The binder, a nanobody, covers a largely helical surface of a TraR/DksA family transcriptional regulator from Myxococcota, together with part of a loop. Charged side chains are plentiful here, interspersed with aromatic and aliphatic ones. All structures and outcomes are computed rather than measured, each effect reflecting how a predicted interface is rated.

Target sequence: MADKKNTTEASEDLDAFEYEEEAELTREDISRLREKLHAERESVKARIERHMAEAMADTDNLPDEMDIATRQSEQAYILRLADKEKKLLREIDHALGKFERGSYGVCEGTGDPIGLKRLELRPWTRYSIEYKEQLEREKGRHR

Starting nanobody, numbered sequentially and not by an antibody scheme: QVQLVESGGGLVQPGRSLRLSCAASGYIISDDVMAWYRQAPGKQRELVASIDDDGITYYADSVKGRFTISRDNGKNTVYLQMNSLKPEDTAVYYCNVVFGDYWGQGTQVTVSS

The two are predicted to dock like this:
């Protein structure tokens, strides 16, 4: 009876837990984060549509609040949020493209892993915390 | 895990100043829109001020000219300088990461003679 399974390849490469070596993520992590990104993409799109509609609507939400300058300031803020959400949408699409290229979870500044914990909070992020801290030190150039 | 810790609240007389701080850990605040909200007893929580990743600010009309939001990215901290305080400013003040939807526990500000 020679039912010996050849299981030695687990230490080399392509394991059952498919592993993106540069990102240090399992295939399950990558699949879950991709789904999370798709869900976030749809959520952001919905928020952009809502904010744009709110900003473009008549300012007559409650007729008794009649300071036009106040309403214009609020509309400007809503539009700035929508602009930031449009930028976020572009960041999400960029991150989704990284799955196709096999580089998801890799810091674009250093080539090191971004880290699962950071990606679970901000799955669209491009950079590791270490790299962002390095950038802050460089901006704070101080003799 | 993300943690936002507000401090700097207290009891002060009308016309005085307070500076609130919001120290963040587990999140890089320079990547998001940061905001201060407040909630007075019996009222809904309202936006007071915000600062985006480019440093552009927004203020509610009730505080414009008296309050200043700022941040120190090196300390991962957001501030609210509150000048010329009025009894109407009495509230619990909350720090918020806008797109991440994280909130601090709040700090009480009471303006009373």
């Amino acid at each position: 009876m020679a039912d010996k399974k050849n299981t030695t390849e687990a230490s080399e490469d392509l394991d059952a837990f498919e592993y993106e070596e540069e990102a240090e993520l399992t295939r399950e992590d990558i699949s879950r984060l991709r789904e999370k990104l798709h869900a976030e993409r749809e959520s952001v799109k919905a928020r952009i549509e809502r904010h744009m509609a709110e900003a473009m609507a008549d300012t007559d939400n409650l007729p008794d609040e009649m300071d036009i300058a106040t309403r214009q300031s609020e509309q400007a803020y809503i539009l700035r949020l929508a602009d930031k959400e449009k930028k976020l949408l572009r960041e999400i699409d960029h991150a989704l493209g990284k799955f196709e290229r096999g580089s998801y979870g890799v810091c674009e500044g250093t080539g090191d892993p971004i880290g699962l914990k950071r990606l679970e909070l901000r799955p669209w992020t491009r950079y590791s915390i270490e790299y962002k801290e390095q950038l802050e030190r460089e901006k704070g150039r101080h003799r | 895990q993300v943690q936002l810790v507000e401090s700097g609240g207290g009891l002060v007389q009308p016309g005085r100043s307070l500076r609130l701080s919001c120290a963040a850990s587990g999140y890089i605040i320079s990547d998001d829109v940061m905001a201060w909200y407040r909630q007075a007893p019996g009222k809904q929580r309202e936006l007071v001020a915000s600062i985006d990743d480019d440093g552009i600010t927004y203020y509610a009309d009730s505080v414009k000219g008296r309050f200043t939001i700022s941040r120190d990215n090196g300390k991962n901290t957001v501030y609210l300088q509150m000048n010329s305080l009025k009894p109407e400013d009495t509230a619990v003040y909350y720090c918020n990461v806008v797109f991440g939807d994280y909130w601090g526990q709040g700090t009480q500000v009471t303006v009373s003679s």

In the starting model, CDR1 lies against target Arg118, Arg122, Ile129 and Lys132. CDR2 and nearby framework residues follow the target helix from Thr70 to Lys84, while CDR3 meets target Leu81, Lys84, Glu85 and Leu121.

In round 1, D31Q leaves predicted affinity about the same and is not kept. Asp31 in CDR1 forms salt bridges with target Arg118, Arg122 and Lys132, whereas glutamine hydrogen bonds to Arg122 and rests against Lys132. Target Arg122 also gains a salt bridge from binder Asp32 and a backbone hydrogen bond from binder Ile28, which may offset the missing charge.

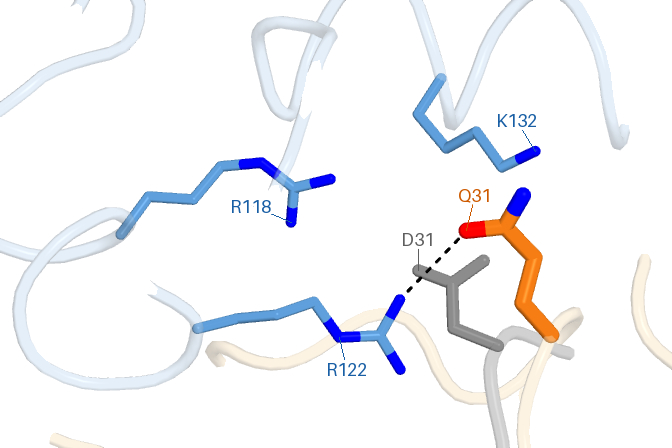
D31Q near target Arg118, Arg122 and Lys132, with the old side chain gray, the new one orange and target residues blue. In every panel, a dashed line is a polar contact in that particular model; the text follows the consensus of the predictions, so the two can differ.

Round 2 makes Y58R in CDR2, and the modelled interface deteriorates sharply. The tyrosine lies against target Ser73 and Tyr77, but the variant cannot be placed reliably. A flexible, charged chain is probably a poor substitute for a ring beside another aromatic ring.

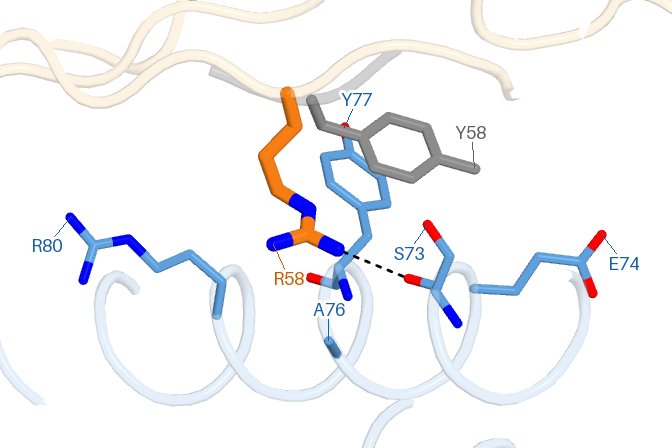
Y58R with target Ser73, Glu74, Tyr77 and Arg80.

D31R, in round 3, is computed to be strongly unfavorable. No dependable binding arrangement emerges. The mutation reverses the charge of a residue that pairs with three basic target side chains, so repulsion could explain why arginine is rejected where neutral glutamine is tolerated.

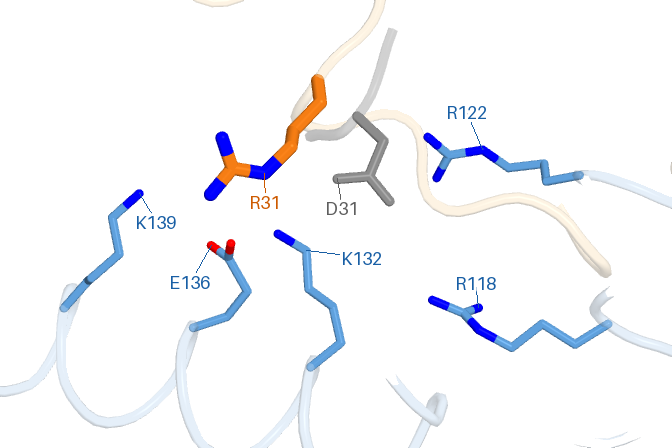
D31R with target Arg118, Arg122 and Lys132.

With S30T in round 4, predicted affinity increases, and the variant becomes the best design so far. Ser30 in CDR1 only grazes target Glu136, and threonine has no persistent partner. Nearby, binder Asp32 replaces Asp31 in the salt bridge to target Arg122. The branched side chain may adjust the loop, although Asp32 makes the same bridge in round 1 with no net gain.

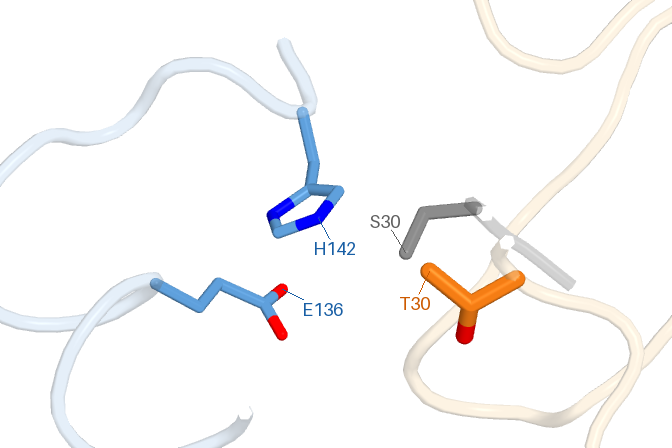
S30T with target Glu136 and His142.

Round 5 tests D32A+D53N, which comes out far behind in the prediction. Asp32 in CDR1 and Asp53 in CDR2 pair with target Arg122 and Lys84, respectively, and with both acids neutralized the model finds no convincing placement. The loss of salt bridges is a plausible cause, but the two mutations cannot be weighed separately.

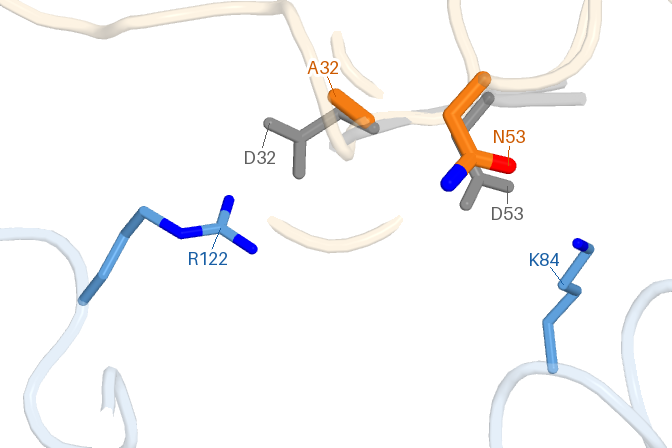
D32A+D53N laid onto the earlier design's pose, with target Lys84 and Arg122.

In round 6, I29F is computed to be roughly neutral and is not carried forward. Neither side chain at this CDR1 position engages the target consistently. Binder Ile28 and Thr30 acquire contacts with target Glu133 and Glu136, respectively, without evident benefit.

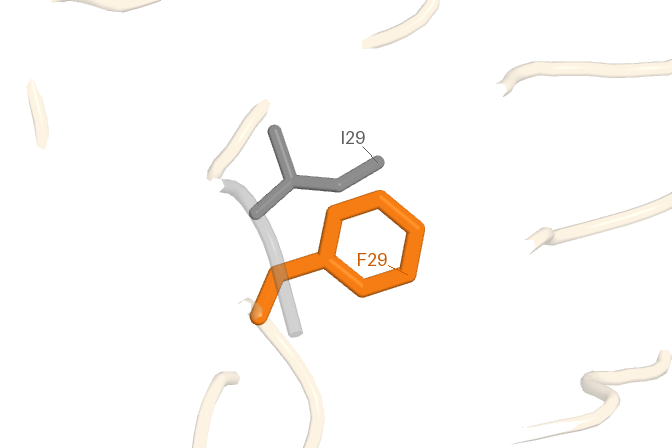
I29F, with no target residue close enough to be drawn.

Predicted affinity decreases with G26W+D52Y in round 7. In CDR1, the tryptophan reaches target Lys117, whereas glycine only brushes target Leu121. In CDR2, the tyrosine lies against target Tyr77, Arg80, Leu81 and Lys84 and hydrogen bonds to the Tyr77 backbone, but the aspartate's salt bridge to Lys84 is gone. Broader packing may not repay that loss, though the tryptophan could also be responsible.

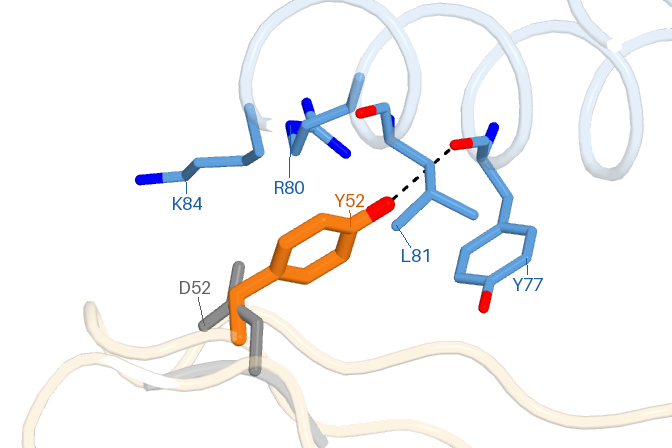
D52Y with target Tyr77, Arg80, Leu81 and Lys84.

Round 8 introduces F99K in CDR3, and the modelled interface deteriorates greatly. The phenylalanine sits against target Leu81, Lys84 and Glu85. Lysine instead contacts target Leu88 and Trp124, with a hydrogen bond from its backbone to target Arg47. The ring probably suits the nonpolar surface offered by a leucine and the carbon stems of its charged neighbors.

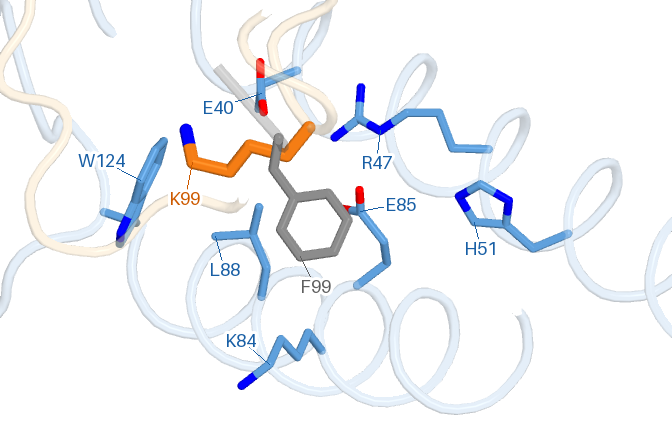
F99K with target Arg47, Lys84, Glu85, Leu88 and Trp124.

G26S+G100Q, in round 9, comes out ahead in the prediction, and both mutations join S30T in the best design so far. Ser26 in CDR1, like glycine, hardly reaches target Leu121. Gln100 in CDR3 rests on target Trp124, where glycine has no lasting contact, and binder Val33 now meets target Lys84. Covering the tryptophan is the likelier source of the gain, but neither mutation is tested alone.

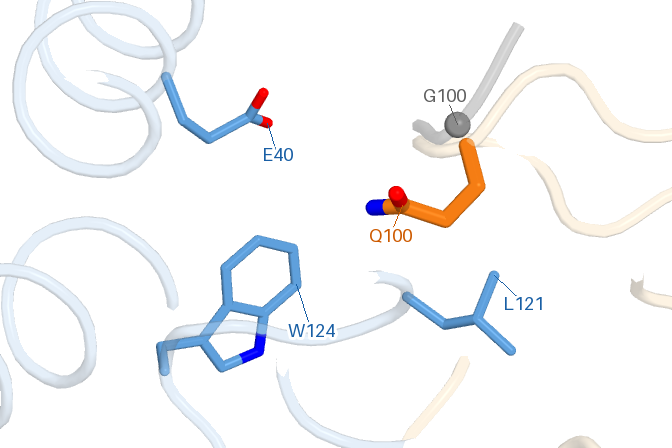
G100Q with target Glu40, Leu121 and Trp124.

In round 10, D32R decreases predicted affinity steeply. Binder Asp32 forms a salt bridge with target Arg122, and the variant has no trustworthy docked position. As at the adjacent CDR1 position, the likely problem is a positive charge facing another positive charge.

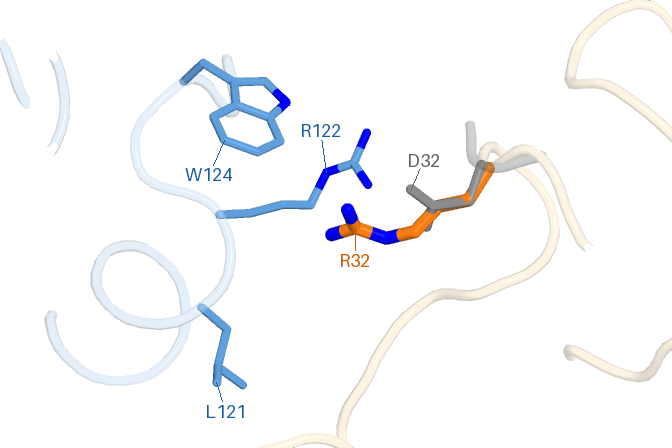
D32R laid onto the earlier design's pose, with target Leu121, Arg122 and Trp124.

Round 11 makes I28M, which is computed to be favorable and enters the best design so far. At this stage Ile28 in CDR1 contacts target Ile129, whereas methionine lies along target Lys132 and Glu133. Its longer, unbranched chain may fit that helix better. The gain comes even though binder Val33 leaves target Lys84 and binder Asp53 loses a salt bridge to target Lys87.

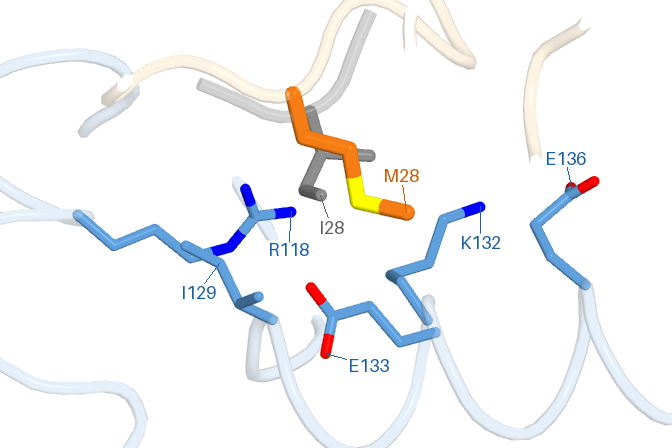
I28M with target Ile129, Lys132 and Glu133.

The modelled interface holds about level with T30S in round 12, so threonine stays. Binder Thr30 only skims target Lys132 and Glu136, while serine settles against Glu136. Undoing the round 4 mutation thus costs little in this background, a difference the contacts do not explain.

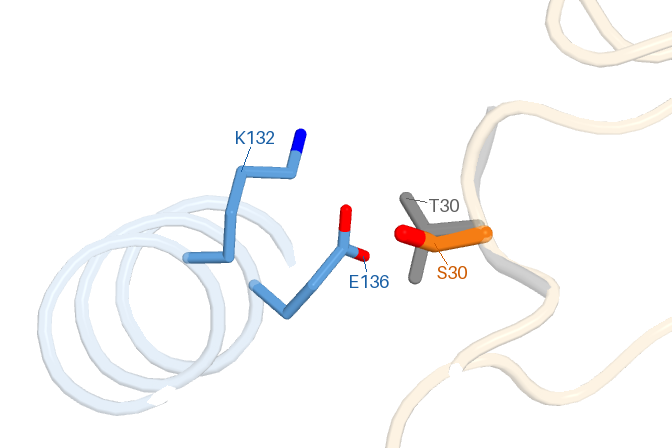
T30S with target Lys132 and Glu136.

F99I+Q100M, in round 13, comes out behind in the prediction. In CDR3, isoleucine keeps the phenylalanine's contacts with target Lys84 and Glu85 but loses Leu81, and methionine replaces glutamine on target Trp124. Binder Val33 and Val98 pick up target Leu81 without rescuing the design. Either the missing ring or the missing amide could account for the decline.

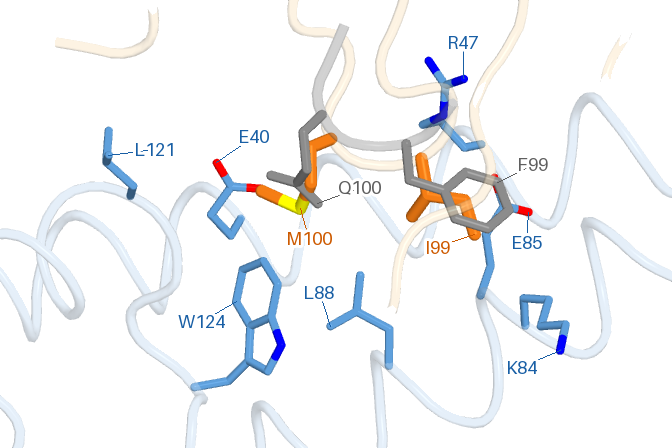
F99I+Q100M with target Lys84, Glu85, Leu88 and Trp124.

Round 14 tests D31L+Q100M, and predicted affinity decreases. In CDR1, leucine exchanges the salt bridge to target Lys132 for packing against target Arg122 and Lys132. Binder Met100 keeps the contact with target Trp124 and adds Arg122. Q100M is common to this round and the previous one, which casts suspicion on it, but a nonpolar leucine among basic residues may also be costly.

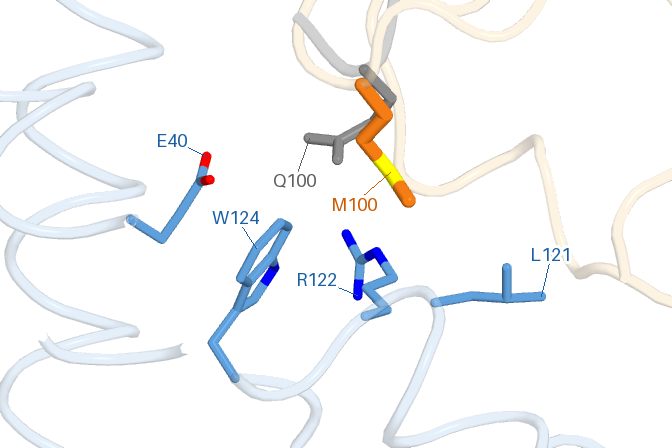
Q100M with target Glu40, Leu121, Arg122 and Trp124.

In round 15, Y58G is computed to be unfavorable. Removing the CDR2 ring abolishes its packing against target Ser73 and Tyr77 and leaves only a marginal contact with target Arg80. Binder Phe99 also loses target Leu81, and a few gains elsewhere do not compensate. Together with Y58R, this suggests that the ring itself contributes and that arginine brings a further penalty.

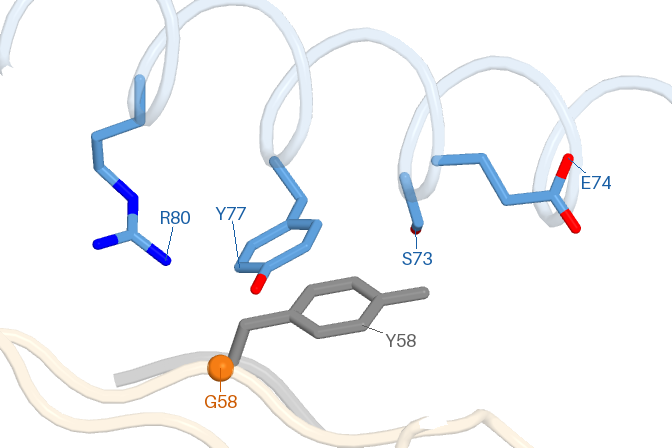
Y58G with target Ser73, Glu74, Tyr77 and Arg80.

S26R, in round 16, leaves predicted affinity essentially unchanged, and serine is retained. Both side chains scarcely reach target Leu121. This CDR1 position appears peripheral enough to accept a charge that binder positions 31 and 32 do not.

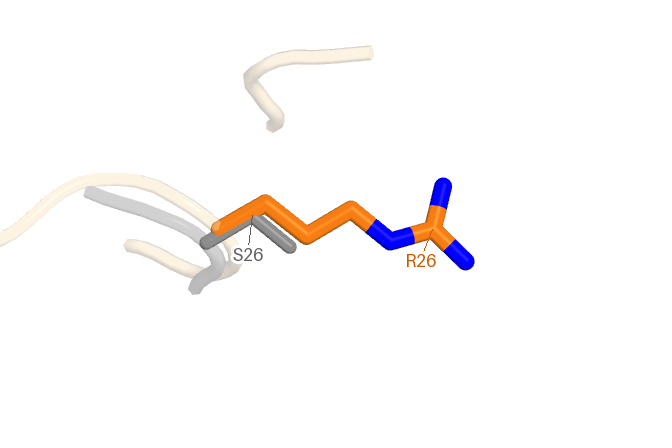
S26R, with no target residue near enough to be shown.

The best design overall carries G26S+I28M+S30T+G100Q. It comes out far ahead of the starting nanobody in the prediction, and its interface is modelled with confidence.

Final sequence: QVQLVESGGGLVQPGRSLRLSCAASSYMITDDVMAWYRQAPGKQRELVASIDDDGITYYADSVKGRFTISRDNGKNTVYLQMNSLKPEDTAVYYCNVVFQDYWGQGTQVTVSS

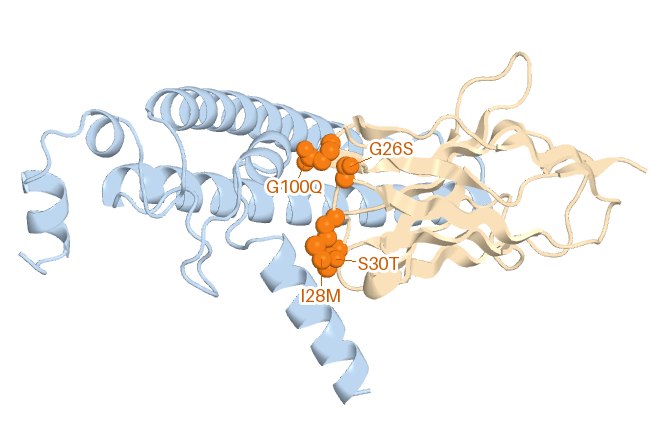
The final complex, with the target pale blue, the binder pale orange and side chains that differ from the start as orange spheres.

Against this target, the predictions favor acidic binder residues facing the basic patches: Asp31 at target Lys132, Asp32 at target Arg122, and Asp52, Asp53 and Asp54 around target Lys84. Glutamine is tolerated at position 31 in the starting background, and the CDR2 acids are not tested individually. The predictions also favor two aromatic anchors on the binder, Tyr58 against target Ser73 and Tyr77, and Phe99 against target Leu81, Lys84 and Glu85. Further gains come with a flexible Met28 along target Lys132 and Glu133, and with Gln100 on target Trp124, introduced alongside binder Ser26. Binder positions 26, 29 and 30 allow some variation.

The mutations computed to be most damaging are arginine at binder position 31, 32 or 58, lysine at 99, and joint neutralization of Asp32 and Asp53. Glycine at 58 is also best avoided, as, less certainly, are isoleucine at 99, methionine at 100 and the exchange of a salt bridge for bulkier packing.